A binder for TIGR03668 family PPOX class F420-dependent oxidoreductase, a bacterial enzyme, faces a mixed chemical problem. The site combines largely nonpolar strands with helices and loops bearing arginine, glutamine and tyrosine. Covering the greasy parts also strips water from their polar neighbours, which then need new partners.

The target sequence is: MGPRPPRAEALTGHPSQVTVSGELQAFIARHRVARLATAAPDGRPHVIPICFAFDGRAFYFALDDKPKQVDPRRLRRVRNIEANPQVALVIDEYHEDWGRLGYVLIQGVAAILEEGGEQEAALRLLEARYPQYQQMELVRRRRPVVRITPTHVRAWGATGP

The starting design, a 63-residue minibinder, is: RDLKKLKKAHEEYVSQYKDQVTEEEVKESLKLLLIIAKLEPDMSDEEVMEFFQVLYTQFFLNE

The predicted pose of the binder on its target:
């Protein structure tokens, strides 16, 4: 019998709003990495780690715009999102003491933000959370951002100490 | 912190992706690794490499 799962406070099929509880926000906030799942047009899954920020309403991560890769649509995750914006994130903790295991599953809708106030605000959020991103100058270089708006949130297990 | 060990780990890790990245990108990724190590003094070397690998995938590979 696993540990008591944390409560998911908003479970909905509605496109407008999903609310994440304060406890679950704390669990999410202590993790730098989520596993992002996308699907190709033919249904082929693709899963990679991403470094993200969560503002209570949406998850954000930055895309690369280095000269070799000047078009973000060359990335597998970007091509998949453009073909099918339905995505999932898993954030989990592994402990050898299995009574401490827990995870959050987020299903959501992804959008690519290449300009505008929300894109800039997301980059500022990422730079505030990660000093490494300040050195990479995400805001100054106007890096594109993926926004993931949760549509369904499920949590299980313990968040641990 | 022993930067010599981290630089060796970097070289070993990125060598498996030589067909996806340029020599300049390898140098840039080393700068990223060293920035992580400087800004995260409480992370072990293993944790620094794991975080670096996530960022390497996100910013240097075609995934």
């Amino acid at each position: 019998m696993g540990p008591r799962p944390p409560r998911a406070e908003a479970l909905t099929g509605h496109p407008s709003q999903v609310t994440v509880s304060g406890e679950l926000q704390a669990f999410i906030a202590r993790h730098r990495v989520a596993r992002l799942a996308t699907a190709a047009p033919d249904g082929r899954p693709h899963v990679i780690p991403i470094c993200f920020a969560f503002d209570g309403r949406a998850f954000y991560f930055a895309l690369d715009d280095k000269p070799k890769q000047v078009d973000p649509r060359r990335l597998r995750r970007v091509r998949n999102i453009e073909a099918n914006p339905q995505v999932a994130l898993v954030i989990d903790e592994y402990h050898e003491d299995w009574g401490r295991l827990g995870y959050v599953l987020i299903q959501g809708v992804a959008a690519i933000l290449e300009e505008g106030g929300e894109q800039e605000a997301a980059l500022r959020l990422l730079e505030a959370r990660y000093p490494q991103y300040q050195q990479m100058e995400l805001v100054r270089r106007r890096r594109p951002v993926v926004r993931i708006t949760p549509t369904h949130v499920r949590a299980w297990g313990a968040t641990g100490p | 912190r022993d930067l010599k060990k981290l630089k060796k780990a970097h070289e070993e890790y990125v060598s498996q992706y030589k067909d996806q990245v340029t020599e300049e990108e390898v140098k840039e990724s080393l700068k990223l690794l060293l920035i992580i190590a400087k800004l995260e003094p409480d992370m072990s070397d293993e944790e620094v490499m794991e975080f670096f690998q996530v960022l390497y995938t996100q910013f240097f590979l075609n995934e």

All structures and binding effects here are computed predictions, not experimental findings. Each step makes one or more substitutions in the template, meaning the best binder so far, and is compared with it.

Step 1 is Thr22Arg, in a binder loop. The starting design has no reliable placement on the target, so the contacts of Thr22 are unknown. The Thr22Arg variant shows poorer predicted binding and is dropped. It cannot be placed reliably either, leaving the loss unexplained.

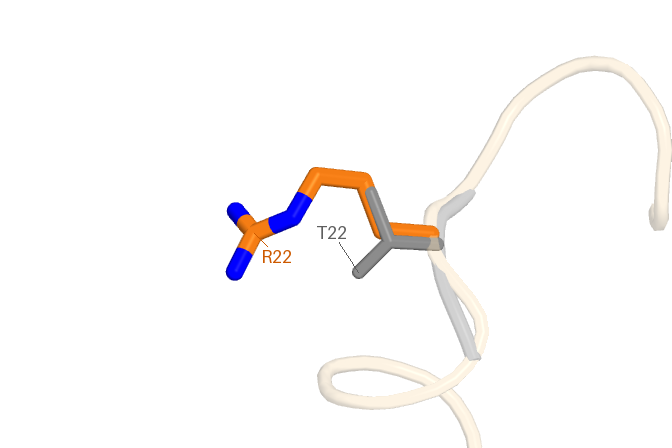
Thr22Arg, with the old binder laid onto the new pose, the old side chain gray and the new one orange; target residues, blue in close-ups, are too distant to draw here. Here and below, any dashes link polar atoms that lie close in one sampled model; some don't hold up in repeat predictions, and the text doesn't count them.

Step 2, Glu40Gln, neutralizes a loop residue whose partners are likewise unknown. This variant should bind less tightly than the template. The negative charge may be useful, though no dependable structure yet shows why.

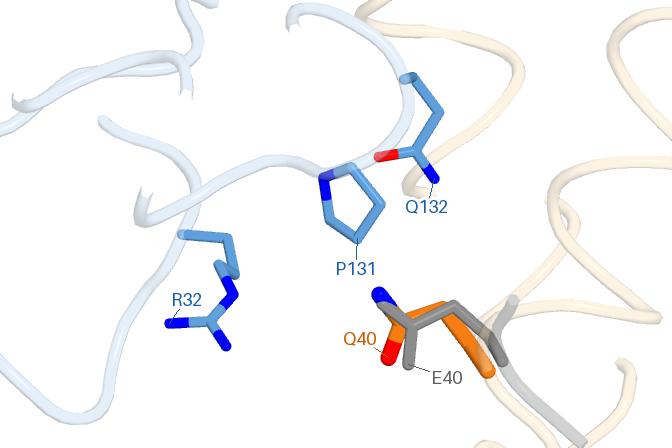
Glu40Gln with target Arg32, Pro131 and Gln132.

Step 3, Gln20Glu/Glu25Asp/Leu39Asn/Glu63Asn, alters loop positions 20 and 63 and two positions in helix 2, none with known contacts. The short version: likely worse binding. The placement remains uncertain, and no single substitution can be blamed.

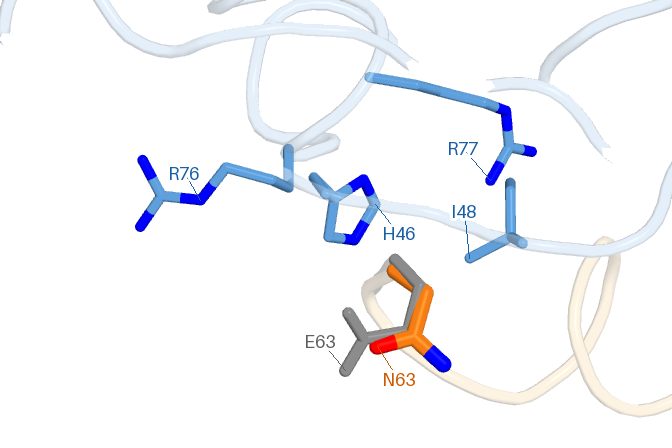
Glu63Asn with target His46, Ile48, Arg76 and Arg77.

Step 4, Glu28Asp/Leu39Gln/Leu55Val/Glu63Gln, spans helices 2 and 3 and the tail, again without known contacts. After these substitutions, predicted affinity is lower. No clear binding mode emerges to explain it, and the starting design remains the template.

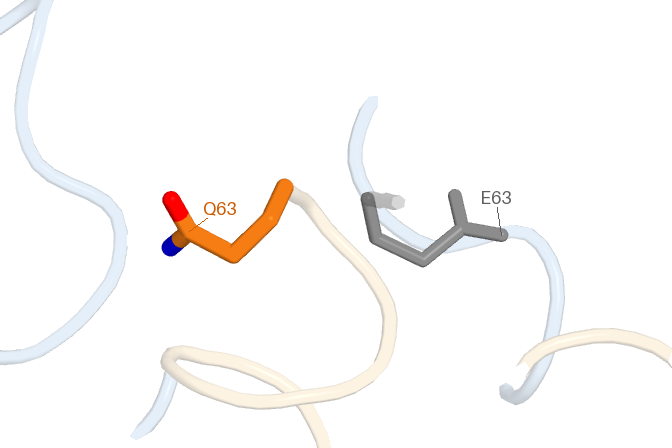
Glu63Gln, with the old binder laid onto the new pose and no target residue near enough to draw.

Step 5, Leu39Thr, puts a smaller, hydroxyl-bearing side chain in helix 2, where the leucine has no established partner. With Leu39Thr on the binder, predicted binding is up, and the variant becomes the template. The binder now has a defined position, with Thr39 resting against target Pro131 and hydrogen bonding to target Gln132. Threonine plausibly suits this spot by offering both a methyl group and a hydroxyl. Asparagine and glutamine are also polar, but they came with other substitutions and cannot be judged alone.

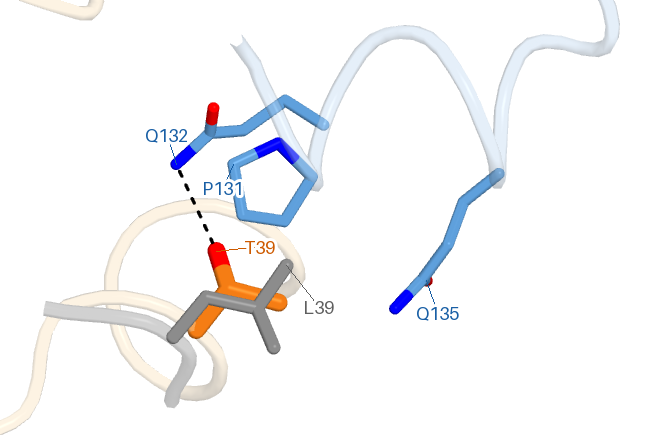
Leu39Thr with target Pro131, Gln132 and Gln135.

Step 6 is Phe59His in helix 3, where the phenylalanine lies against target Ala62, Leu63, Asp64, Tyr133, Met136 and Arg143. Introducing Phe59His raises predicted affinity, and it is kept. His59 touches only target Ala62, Tyr133 and Met136, but adds a hydrogen bond to Tyr133. Elsewhere, binder Ile36 gains contact with target Gln132, while binder Val54 loses target Cys51. A well-placed hydrogen bond seems to be worth more here than broader contact.

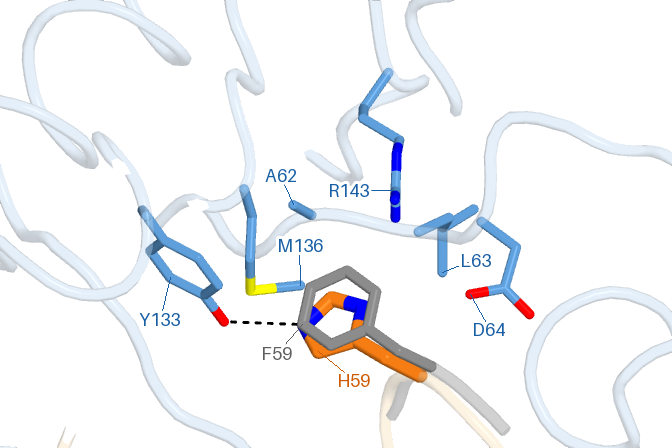
Phe59His with target Ala62, Leu63, Asp64, Tyr133, Met136 and Arg143.

Step 7 is Asn62Pro in the tail, where the asparagine only grazes target Lys68 and the stretch from Arg73 to Arg76. The variant shows far poorer predicted binding, loses its defined placement and is discarded. Proline restricts the backbone and removes an amide hydrogen, which the tail may not accommodate in this template.

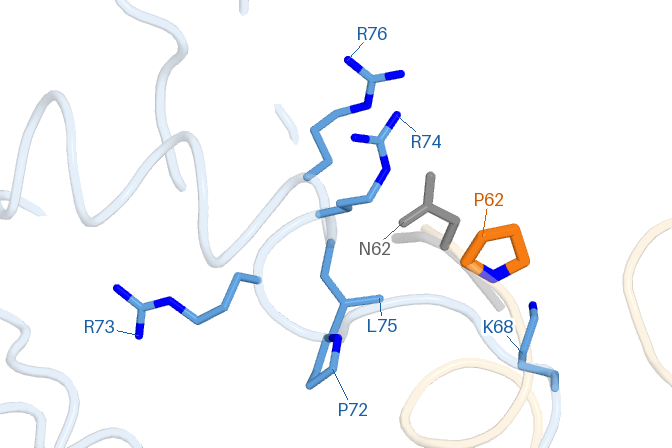
Asn62Pro with target Lys68 and Pro72 through Arg76.

Step 8 is Leu32Ile/Glu40Leu/Phe51Val/Asn62His. Binder Glu40 forms a salt bridge with target Arg32 and a hydrogen bond to target Gln132, while binder Phe51 nestles against target Arg32, Cys51, Tyr130 and Gln132. Binder Leu32 and Asn62 make only glancing contacts. This variant should bind far less tightly than the template, and it has no reliable pose. Removing a salt bridge and a large packing surface together is a plausible cause.

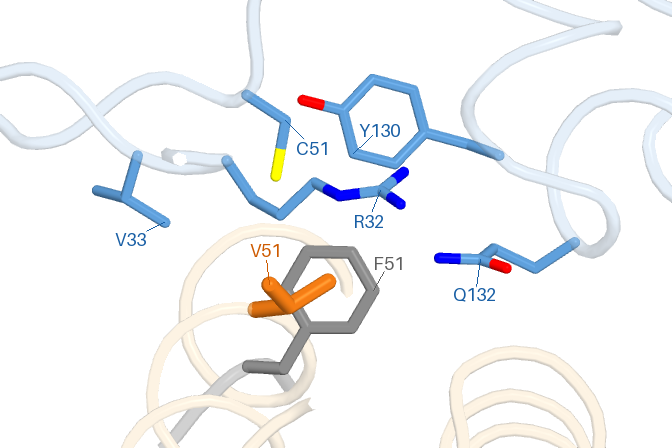
Phe51Val with target Arg32, Val33, Cys51, Tyr130 and Gln132.

Step 9 is Thr22Arg/Met49Phe/Asn62Pro. Binder Thr22 and Met49 have no persistent target partners, and Asn62 makes its light contacts. In short: likely much worse binding. The placement is lost again, which fits step 7 and suggests that these two companions do not rescue the proline.

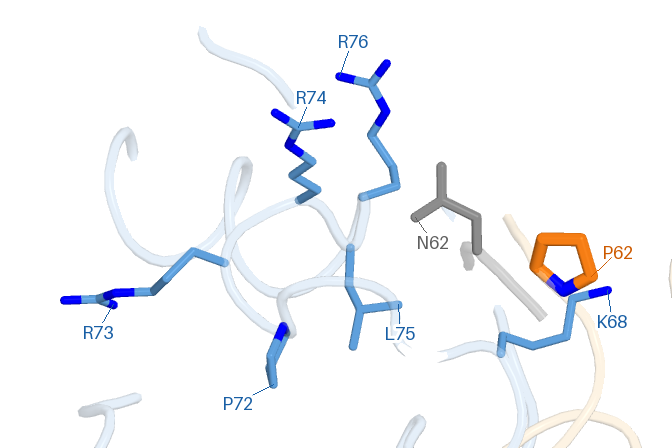
Asn62Pro in the triple variant, with target Lys68 and Pro72 through Arg76.

Step 10 is Phe51Glu/Gln58His/His59Asn/Glu63Gln. Besides the two rings already described, it replaces binder Gln58, which touches target Ile50 and hydrogen bonds to target Arg77 and the backbone of target Cys51 and Ala62. Binder Glu63 hydrogen bonds to target His46 and Arg77. After these substitutions, computed affinity is far lower, and the template stands. No trustworthy pose remains, probably because so many interactions are disturbed at once.

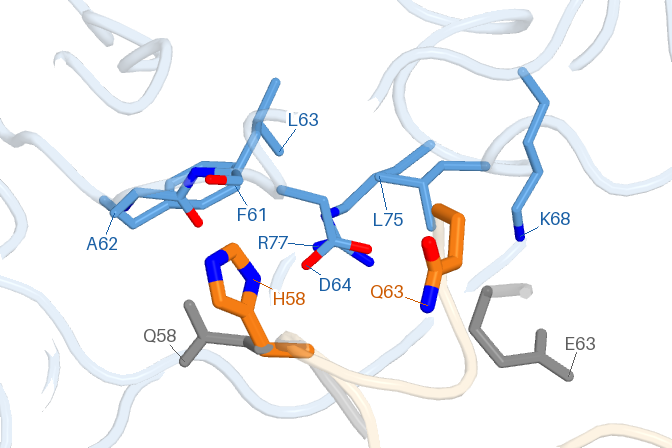
Gln58His/Glu63Gln, with the variant laid onto the earlier design's pose, near target Phe61 through Asp64, Lys68, Leu75 and Arg77.

Step 11 repeats Thr22Arg on the current template, where the threonine makes no lasting contact. With Thr22Arg on the binder, predicted binding is down. Arg22 sits near target Lys68, and binder Glu63 loses its hydrogen bond to target His46. Repulsion between the positive charges may contribute in this setting.

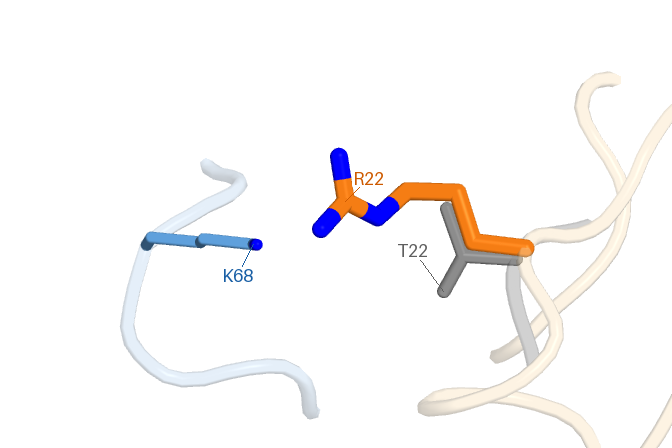
Thr22Arg with target Lys68.

Step 12, Glu40Asn/His59Phe/Asn62Asp, replaces the salt-bridge partner of target Arg32, a hydrogen-bond partner of target Tyr133 and a lightly engaged tail residue. Introducing the set sharply lowers predicted affinity and leaves the placement unresolved. The loss agrees with steps 2 and 6, which favor Glu40 and His59, although it cannot be divided among the substitutions.

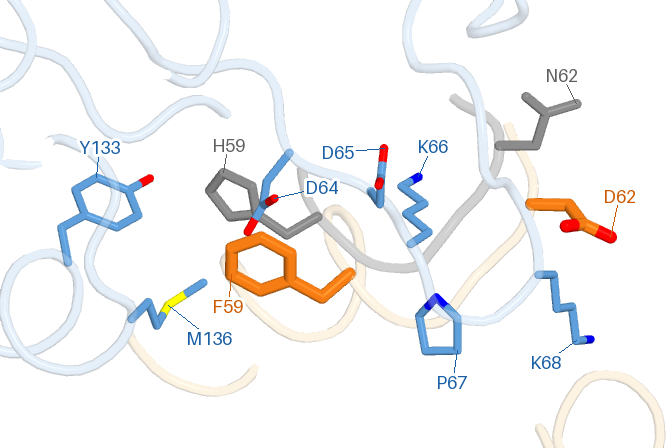
His59Phe/Asn62Asp with target Asp64 through Lys68, Tyr133 and Met136.

Step 13 is Thr22Arg/Met43Lys/Gln53Lys. Of the old residues, only Met43, in a loop, has a steady partner, target Arg32. The variant shows better predicted binding, and all three substitutions enter the template. Arg22 merely brushes target Gln69, neither lysine holds a contact, and binder Glu63 loses a backbone hydrogen bond to target Arg77. These contacts do not explain the gain, which comes even though Thr22Arg alone is unfavorable.

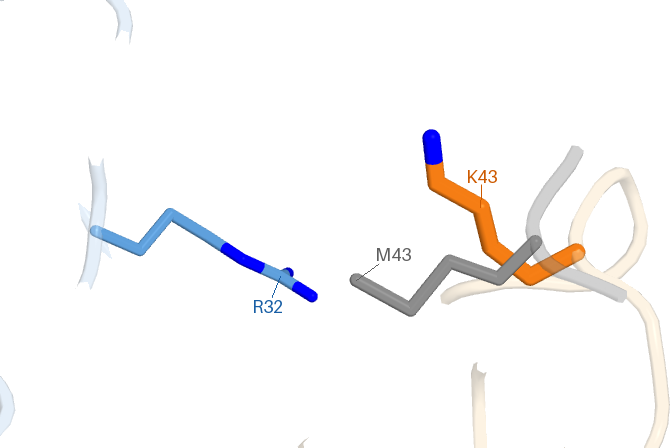
Met43Lys with target Arg32.

Step 14, Tyr56Phe/Thr57Ile/Phe60Tyr/Asn62Pro, changes the end of helix 3 and the tail. Binder Tyr56 has no regular partner, and Thr57 lies against target Ile48 and Pro49. The backbone of binder Phe60 hydrogen bonds to target Lys66, and that of Asn62 now pairs with the backbone of target Arg76. This variant should bind more tightly than the template, and it takes over that role.

Binder Ile57 retains the packing and Pro62 the backbone pairing, while Ile57 and Leu61 gain backbone hydrogen bonds to target Arg77. Binder Phe56 stays unengaged, and Tyr60 skims target Asp64 and Arg74. Target Met136 now rests on binder Leu32 instead of His59. As possible costs, binder Glu63 loses contacts with target His46 and Ile48, and binder Glu25 nears the like-charged target Asp64. Isoleucine may better suit the nonpolar strand, and the altered surroundings may accommodate proline, but no substitution can take sole credit.

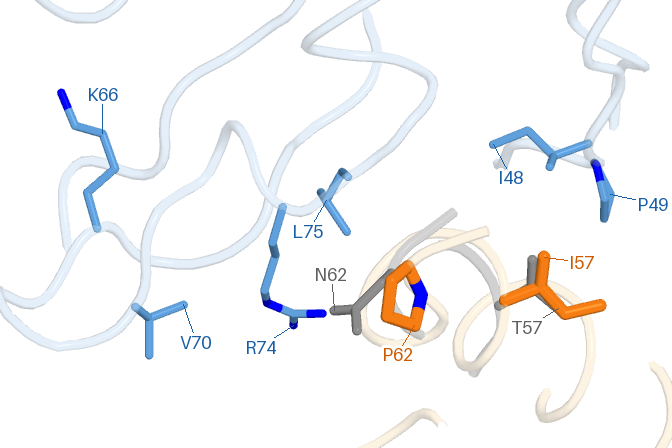
Thr57Ile/Asn62Pro with target Ile48, Pro49, Lys66, Val70, Arg74 and Leu75.

Step 15, His59Tyr, enlarges the ring that touches target Ala62 and hydrogen bonds to target Tyr133. The short version for His59Tyr: likely worse binding. Tyr59 also reaches target Leu63, Asp64 and Met136, but both it and binder Gln58 lack the template's hydrogen bonds to Tyr133. As with phenylalanine, extra contact apparently fails to make up for the polar fit, so histidine stays.

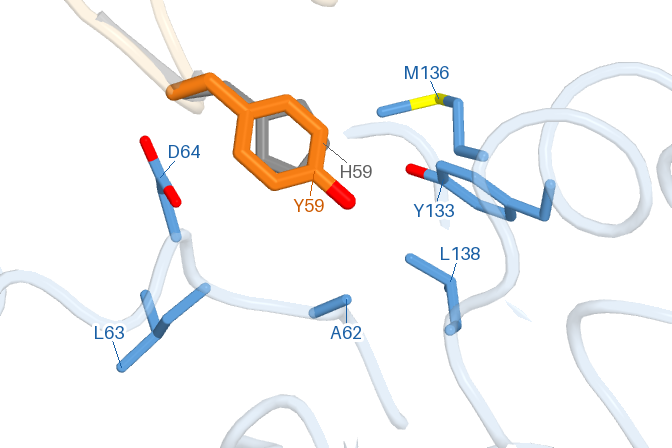
His59Tyr with target Ala62, Leu63, Asp64, Tyr133, Met136 and Leu138.

Step 16 is Leu32Glu/Val54Trp/Leu55Phe. Binder Leu32 leans on target Met136, Val54 on target Val33, Pro49 and Ile50, and Leu55 on target Cys51. After these substitutions, expected affinity is far lower, with no dependable pose. The larger rings may crowd the strands, and glutamate may be a poor neighbour for methionine, but these effects are not separated.

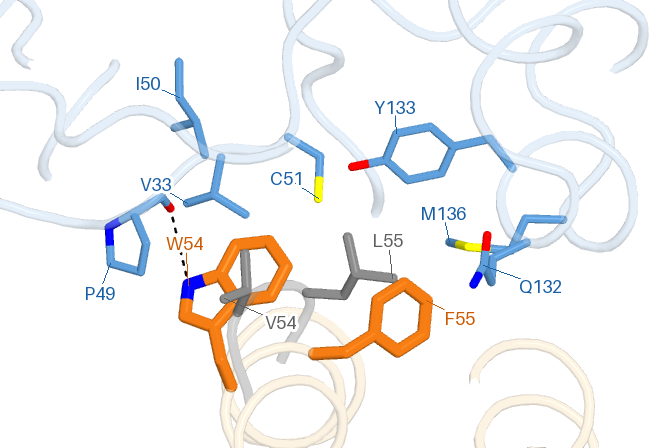
Val54Trp/Leu55Phe with target Val33, Pro49, Ile50, Cys51, Gln132, Tyr133 and Met136.

The best design overall is the template from step 14, carrying Thr22Arg/Leu39Thr/Met43Lys/Gln53Lys/Tyr56Phe/Thr57Ile/Phe59His/Phe60Tyr/Asn62Pro. It is predicted to bind far better than the start, through a confidently modelled interface.

Its sequence is: RDLKKLKKAHEEYVSQYKDQVREEEVKESLKLLLIIAKTEPDKSDEEVMEFFKVLFIQHYLPE

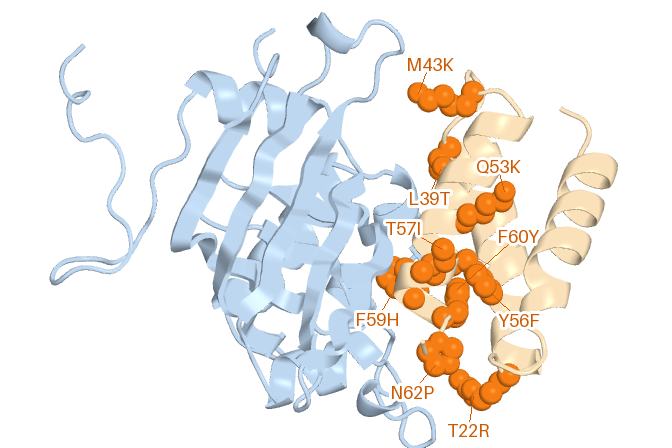
The final complex, with the target pale blue, the binder pale orange and side chains that differ from the start as orange spheres.

For this target, the predictions favor a helix that lays nonpolar side chains across the strands: an aromatic ring at binder position 51 and modest aliphatic groups at 54, 55 and 57, supported from helix 2 by Leu32 and Ile35. Around these, they favor specific polar partners. Single substitutions support Thr39 beside target Pro131 and Gln132, Glu40 opposite target Arg32, and His59 bonded to target Tyr133. Binder Gln58, which hydrogen bonds to the target's backbone, also looks important, though like the nonpolar positions it is never tested alone. The tail holds target Arg76 and Arg77 largely through its backbone.

The predictions disfavor neutralizing binder position 40, placing phenylalanine or tyrosine at 59, and combinations that shrink or charge 51 or enlarge 54 and 55. Arg22 and Pro62 are unfavorable alone yet belong to improved combinations, so they are best carried along with the substitutions that accompany them there.